# Exploring substitutions in a nanobody against CbpM

The target is the chaperone modulatory protein CbpM from Pseudoroseomonas.

Target sequence: MPRRTIFLQAGLGEARLEAWVAEGWIGRDTAPDEAELARIALIQALTEELGVNEAGVDVALGLLDQLHGLRRALRQMQAELDRLPPPLRTALIEAARRGD

Starting nanobody, numbered sequentially along the chain: QVQLVESGGGSVQAGGSLRLSCAASGYTGGIFIVAWFRQAPGKGDERVAVIFIGSGTTNYADSVKGRFTISQDNAKNTVYLQMNSLKPEDTALYYCASLNILSDLKFSLNWGQGTQVTVSS

The two are predicted to dock like this:
């Protein structure tokens, strides 16, 4: 699906699209996936609803990347715990509840 | 879902100070941004301050810069707006909003009901 058509469906005009690409907020010359469409919606909420300026969007997107990275790390840690034998996993959880 | 409740409004003479509170309850772990807005009679809404939760980065409208300070107390899930050197032009309904990150693909906007600030000359 053409990149321009997808952005027009999200309510993003061509001039705004080019500005956001130039700022590095959205990807250049790739078909947006579900995550990038969500990112576009977020940038619209920041600017149109909350009145966040360009410097603020830069900060927001950097913080968002950190948040998503932490969520991935936590999910990986949970997967490691789930691979432990049940008696060991139960023992570790009990030890954590006791405070170490 | 997050519920936002403002408090601290009231009447004050010009030159005075007030501190508003925006208290969050419910699912607060995803709060990413909190903003203060105001609506004066016969005017549109103005965003007066914003804070990025975690980093503490802030931004202010030119009309309040140097007089208003936004801050956070994450232990109490509360964001404050300290308003100093108040002017009659600051008279408005003040309300807060939050943007919450729910997942990689979802966010929500939440709005408080507001607290009235009246500044008499």
């Amino acid at each position: 699906m053409p990149r321009r058509t997808i952005f027009l469906q999200a309510g993003l005009g061509e001039a705004r699209l080019e500005a956001w690409v130039a700022e590095g907020w959205i990807g250049r010359d790739t078909a947006p996936d579900e995550a990038e469409l969500a990112r576009i919606a977020l940038i619209q909420a920041l600017t149109e609803e909350l009145g966040v300026n360009e410097a603020g969007v830069d900060v927001a997107l950097g913080l968002l990347d950190q948040l998503h990275g932490l969520r991935r790390a936590l999910r990986q840690m949970q997967a490691e715990l789930d691979r432990l034998p049940p008696p060991l996993r139960t023992a570790l959880i009990e030890a954590a509840r006791r405070g170490d | 879902q997050v519920q936002l409740v403002e408090s601290g409004g009231g009447s004050v003479q010009a030159g005075g100070s007030l501190r508003l509170s925006c208290a969050a309850s419910g699912y607060t772990g995803g709060i990413f941004i909190v903003a203060w807005f105001r609506q004066a009679p016969g005017k549109g809404d103005e965003r007066v301050a914003v804070i990025f939760i975690g980093s503490g980065t802030t931004n202010y409208a030119d009309s309040v810069k140097g007089r208003f300070t936004i801050s956070q107390d994450n232990a109490k899930n509360t964001v404050y707006l300290q308003m100093n050197s108040l002017k009659p032009e600051d008279t408005a309904l003040y309300y807060c909003a939050s943007l919450n990150i729910l997942s990689d693909l979802k966010f929500s906007l939440n709005w408080g009901q507001g607290t009235q600030v009246t500044v008499s000359s």

Every structure and every effect on binding described here comes from computation, not from an experiment.

## Design 1: F32->I + D104->K + F107->Y

Problem: Is the F32->I + D104->K + F107->Y variant expected to bind less well than its parent, the starting nanobody?

Solution: Yes, weaker binding is predicted. In the parent, F32 rests on target A60, L63 and L64, D104 hydrogen-bonds to target H68, and F107 covers target A41, L42 and A45. The variant cannot be placed reliably, and no single substitution can be blamed. The parent stays.

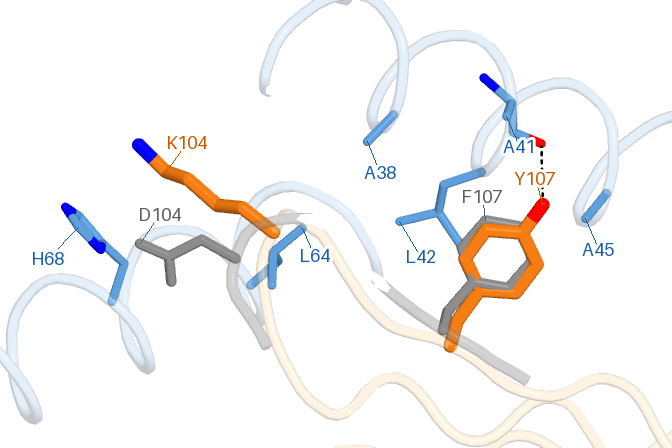
Binder F107->Y and D104->K near target A41, L42, A45 and H68, with old side chains gray, new ones orange and target residues blue. In every panel, a dashed line is a polar contact in that particular model; a bond that most other predictions lack is treated as absent in the text.

## Design 2: G29->D

Problem: Should I expect G29->D to boost binding?

Solution: Yes, a boost is predicted. Binder position 29 lies in CDR1, the first binding loop, and neither glycine nor aspartate holds a steady contact with the target here, so contacts do not explain the gain. This design becomes the parent.

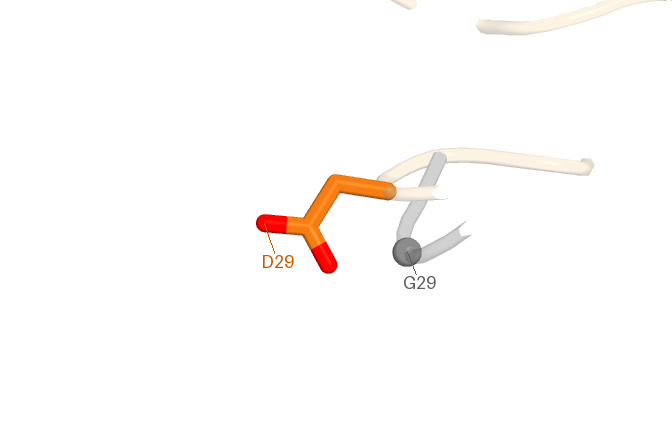
Binder G29->D, with no target residue near enough to draw.

## Design 3: F107->W

Problem: Does F107->W leave binding intact?

Solution: No, it is predicted to impair binding. In CDR3, tryptophan covers the same target residues as phenylalanine, A41, L42 and A45, but binder I101 loses its contact with target L42. The larger ring may disturb the packing around that shared leucine. F107 stays.

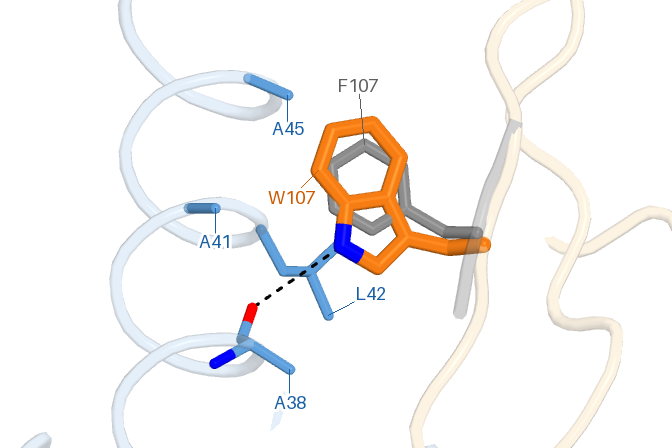
Binder F107->W beside target A38, A41, L42 and A45.

## Design 4: L109->V

Problem: Tighter or looser binding after L109->V?

Solution: Looser, by prediction. The CDR3 leucine lies against target E49 and L50, whereas valine only grazes these and A45. Binder I101 also loses touch with target L42. Valine is probably too short to fill this spot, and the parent keeps leucine.

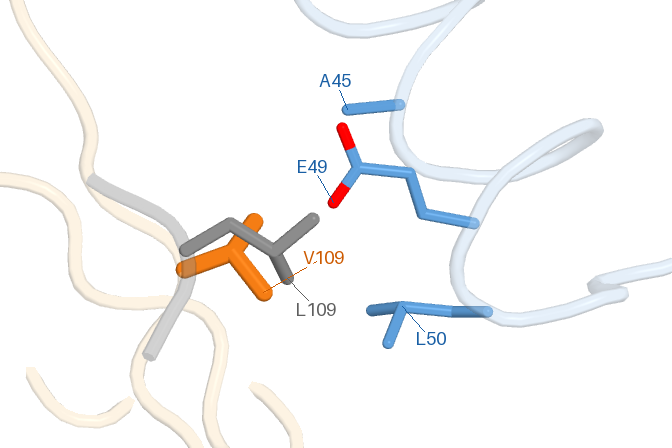
Binder L109->V beside target A45, E49 and L50.

## Design 5: F32->L

Problem: Is the F32->L variant expected to bind less well than the parent?

Solution: Yes, much weaker binding is predicted. The CDR1 phenylalanine sits on a hydrophobic stretch of target helix at A60, L63 and L64. Leucine is also hydrophobic, though smaller, but this variant has no dependable modelled position, leaving the cause unclear. The parent is unchanged.

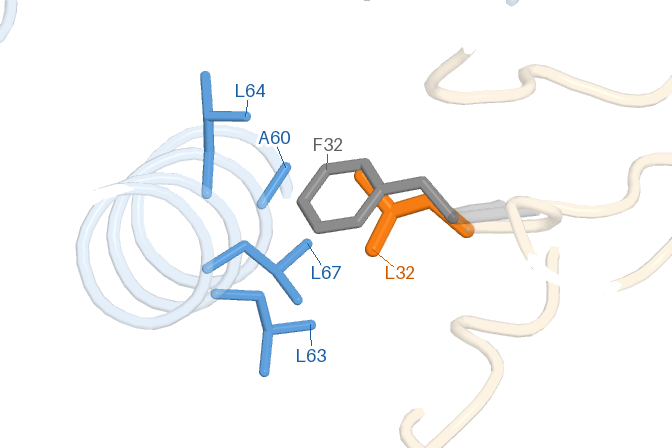
Binder F32->L beside target A60, L63, L64 and L67.

## Design 6: L109->Y

Problem: Should I expect L109->Y to boost binding?

Solution: No, expect a steep decline. Binder L109 fits against target E49 and L50, and a bulky, rigid tyrosine may be hard to accommodate there. That is an inference, since no trustworthy complex emerges. The substitution is dropped.

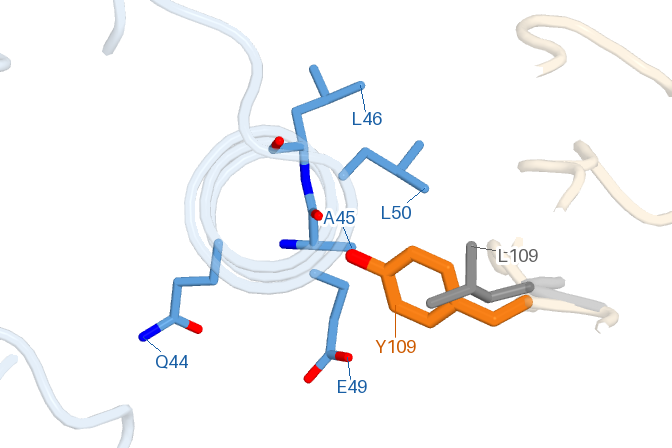
Binder L109->Y, overlaid on the parent's pose, near target A45, L46, E49 and L50.

## Design 7: G30->Y + I101->L + L102->P

Problem: Does G30->Y + I101->L + L102->P leave binding intact?

Solution: No, predicted binding is severely impaired. Binder G30 and L102 only brush target R71, but I101 nestles against target L42, L64 and L67 and makes a backbone hydrogen bond to R71. Proline next door could distort that stretch of CDR3, and replacing glycine could restrict CDR1. The variant's placement is uncertain and the effects cannot be separated. None is kept.

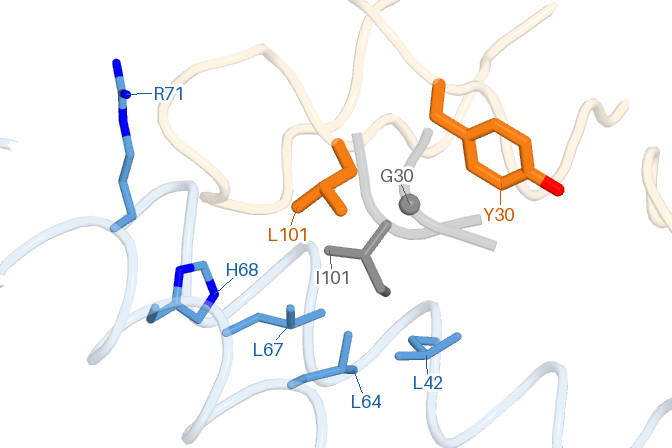
Binder I101->L and G30->Y near target L42, L64, L67 and R71.

## Design 8: D104->E

Problem: Tighter or looser binding after D104->E?

Solution: Tighter, the prediction says. The CDR3 aspartate touches target H68 and hydrogen-bonds to it. Glutamate gives up that bond but lies against H68 and R72 and forms salt bridges with target R72 and R75. Its extra methylene probably brings the same negative charge within reach of both arginines. This is the new parent.

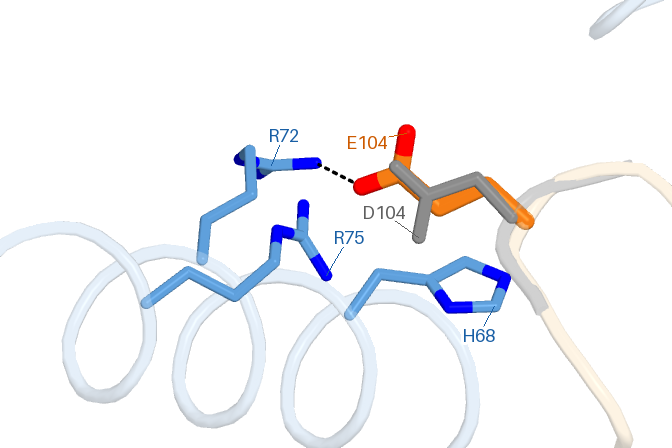
Binder D104->E beside target H68, R72 and R75.

## Design 9: A35->M + I101->F + F107->W

Problem: Is the A35->M + I101->F + F107->W variant expected to bind less well than the parent?

Solution: Yes, far weaker binding is predicted. Binder A35 skims target L50, while binder I101 and F107 both meet target L42. All three side chains grow, so crowding is plausible, although there is no reliable structure to confirm it. F107->W was already unfavorable alone, but its share here is unknown. The parent stands.

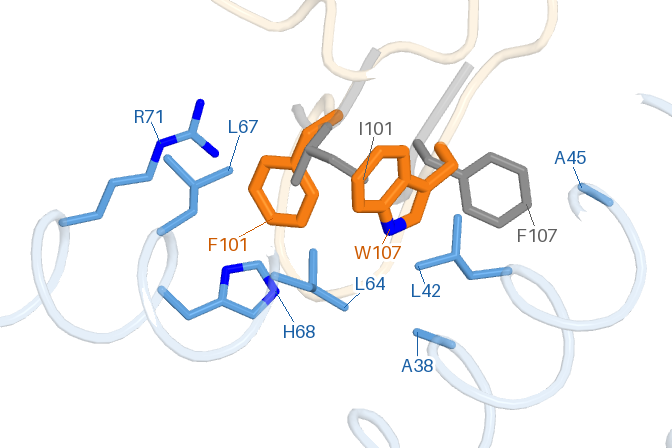
Binder F107->W and I101->F, overlaid on the parent's pose, near target L42, A45, L64 and L67.

## Design 10: S103->G + L105->Q + F107->I

Problem: Should I expect S103->G + L105->Q + F107->I to boost binding?

Solution: No, expect a large decline. In the parent's CDR3, S103 lightly touches target H68 and R71, L105 leans on target E34 and A35, and F107 covers target A41, L42 and A45. A looser backbone and less hydrophobic surface may together undermine the loop, but the modelled complex is too uncertain to tell. All three are discarded.

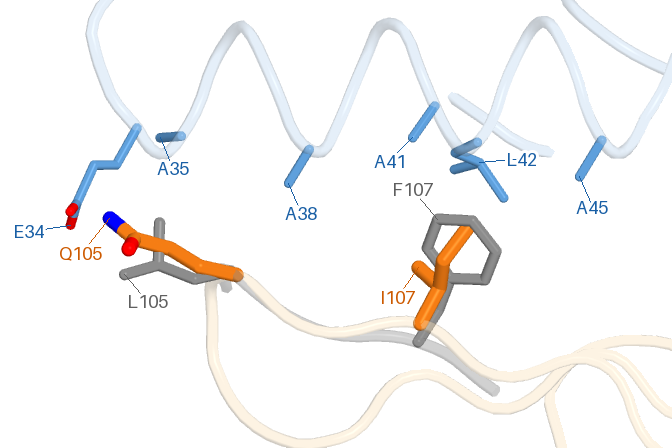
Binder F107->I and L105->Q near target E34, A35, A41, L42 and A45.

## Design 11: S55->A

Problem: Does S55->A leave binding intact?

Solution: Yes, predicted binding is essentially untouched. At this CDR2 position, serine and alanine both rest on target L63, suggesting that the hydroxyl adds little. The parent keeps serine.

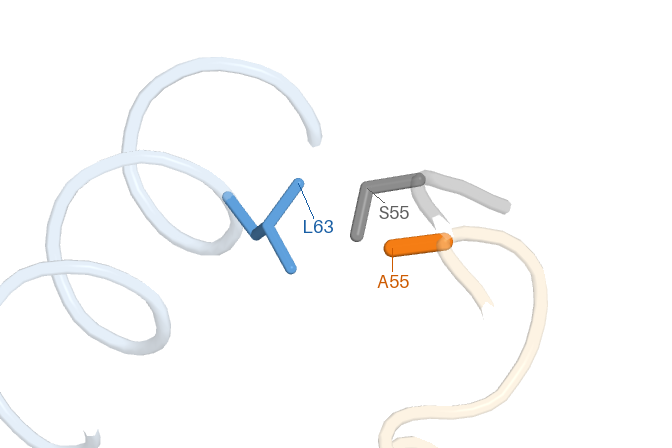
Binder S55->A beside target L63.

## Design 12: L109->I

Problem: Tighter or looser binding after L109->I?

Solution: Neither, really, as computed. Isoleucine keeps the contact with target E49 and loses the one with L50, while binder L99 picks up target L46. These shifts may cancel out. The parent is retained.

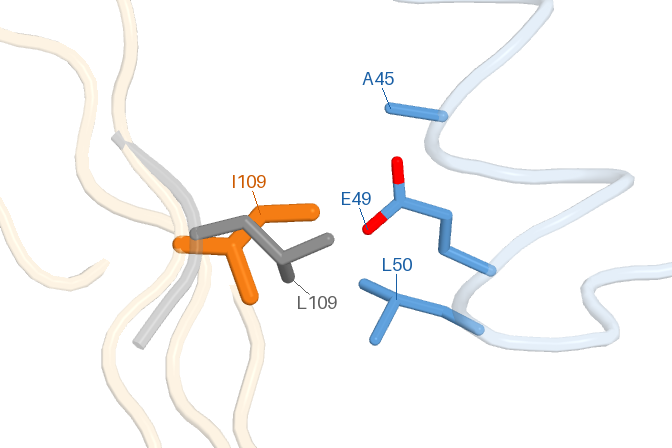
Binder L109->I beside target A45, E49 and L50.

## Design 13: F32->L + N100->Q + L109->I

Problem: Is the F32->L + N100->Q + L109->I variant expected to bind less well than the parent?

Solution: No, better binding is predicted. Binder L32 holds target L63 and L64 but lets go of A60, and binder I109 spans target A45, E49 and L50. Position 100 in CDR3 has no lasting target contact before or after. Elsewhere, binder D29 gains a salt bridge with target R71, and binder L99 trades target L50 for L46.

Alone, F32->L was very unfavorable in an earlier parent lacking E104, and L109->I was neutral. N100->Q has no separate test, so no one substitution earns the credit. The loops may settle differently in this combination, which becomes the parent.

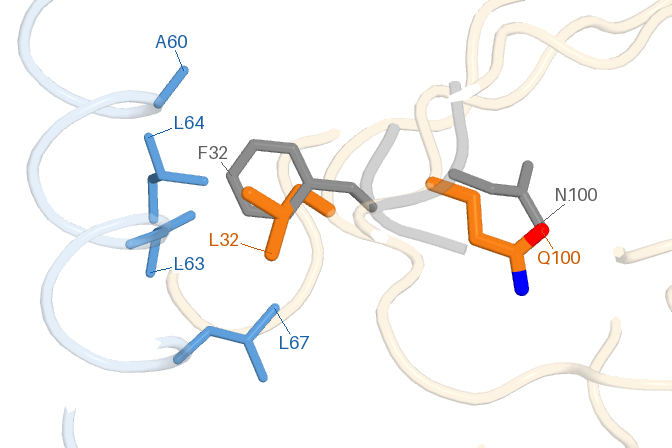
Binder F32->L and N100->Q, shown with target A60, L63, L64 and L67.

## Design 14: S55->A

Problem: Should I expect S55->A to boost binding in this new parent?

Solution: No, expect no change. Binder S55 now only grazes target V59 and L63. Alanine sits more firmly on L63, but apparently that is too little to matter. Serine stays.

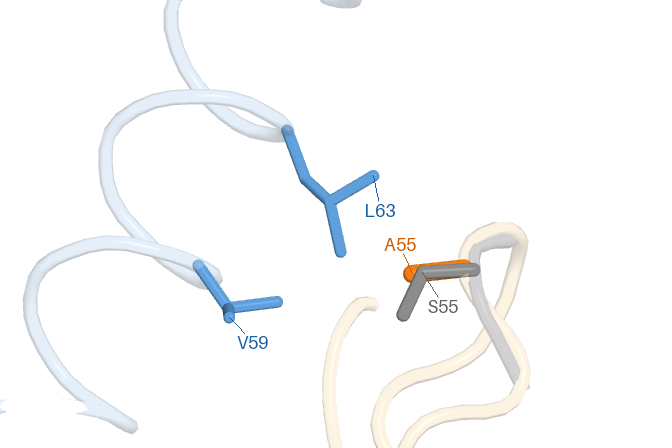
Binder S55->A beside target V59 and L63.

## Design 15: S103->T

Problem: Does S103->T leave binding intact?

Solution: Yes, computed binding is about the same. Threonine, like serine, makes only glancing contact with target H68 and R71. Neighboring binder L102 gains a backbone hydrogen bond to R71, a reminder that a new bond need not bring a net benefit. The substitution is not kept.

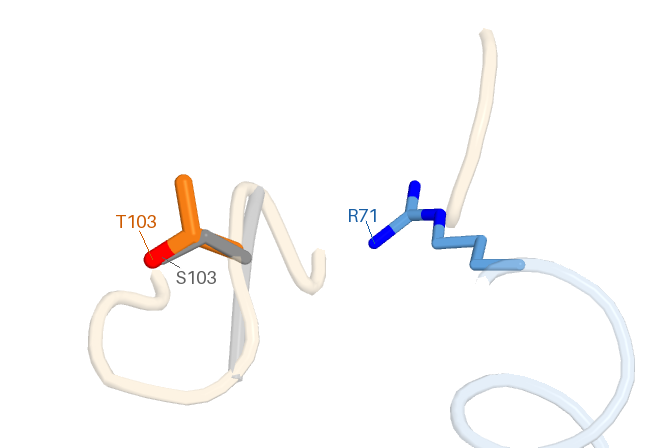
Binder S103->T beside target R71.

## Design 16: S55->Q

Problem: Tighter or looser binding after S55->Q?

Solution: Neither, according to the prediction. Glutamine lies against target L63, where serine merely brushes V59 and L63. Both a small nonpolar side chain and a longer polar one are tolerated, so this binder position seems to contribute little. The parent is unchanged.

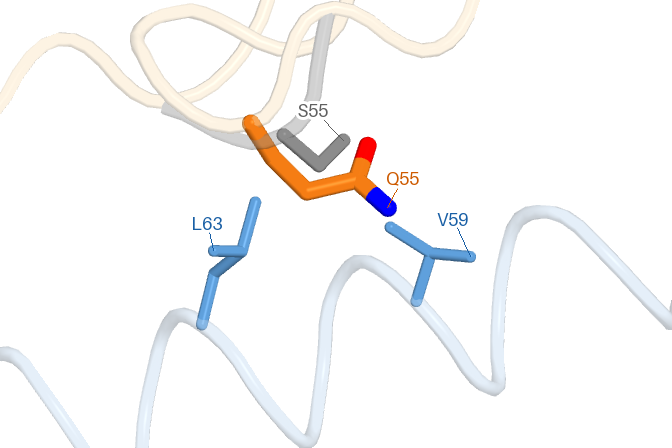
Binder S55->Q beside target V59 and L63.

## The final design: G29->D + F32->L + N100->Q + D104->E + L109->I

Design 13 is the best overall, carrying forward the substitutions of designs 2 and 8. It is predicted to bind far better than the starting nanobody, with moderate confidence in the modelled interface.

Final sequence: QVQLVESGGGSVQAGGSLRLSCAASGYTDGILIVAWFRQAPGKGDERVAVIFIGSGTTNYADSVKGRFTISQDNAKNTVYLQMNSLKPEDTALYYCASLQILSELKFSINWGQGTQVTVSS

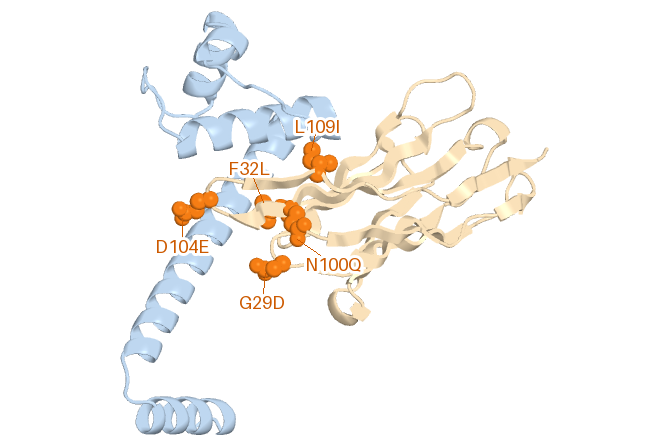
The final complex, with the target pale blue, the binder pale orange and side chains that differ from the start as orange spheres.

## What CbpM wants from a binder

The predictions favor well-fitted hydrophobic side chains against the target's helices. Binder L99, I101 and F107 converge on target L42, with I101 also reaching L64 and L67 and making a backbone hydrogen bond to R71. Binder L32 and F52 cover the target helix from G56 to L64, binder L105 meets target E34 and A35, and framework F37 joins I109 on target L50.

Beside this hydrophobic surface, they favor acidic side chains facing the target's arginines. Glutamate at binder position 104 reaches R72 and R75, and aspartate at 29 pairs with R71 in the final model.

Size matters too. Binder position 107 does better with phenylalanine than tryptophan, and 109 suits leucine or isoleucine over valine or tyrosine. Every combination that altered I101 or F107 fared worse, so the predictions favor leaving both alone. Leucine at 32 is favored only in the combination tested, while the substitutions tried singly at 55 and 103 offer no predicted gain.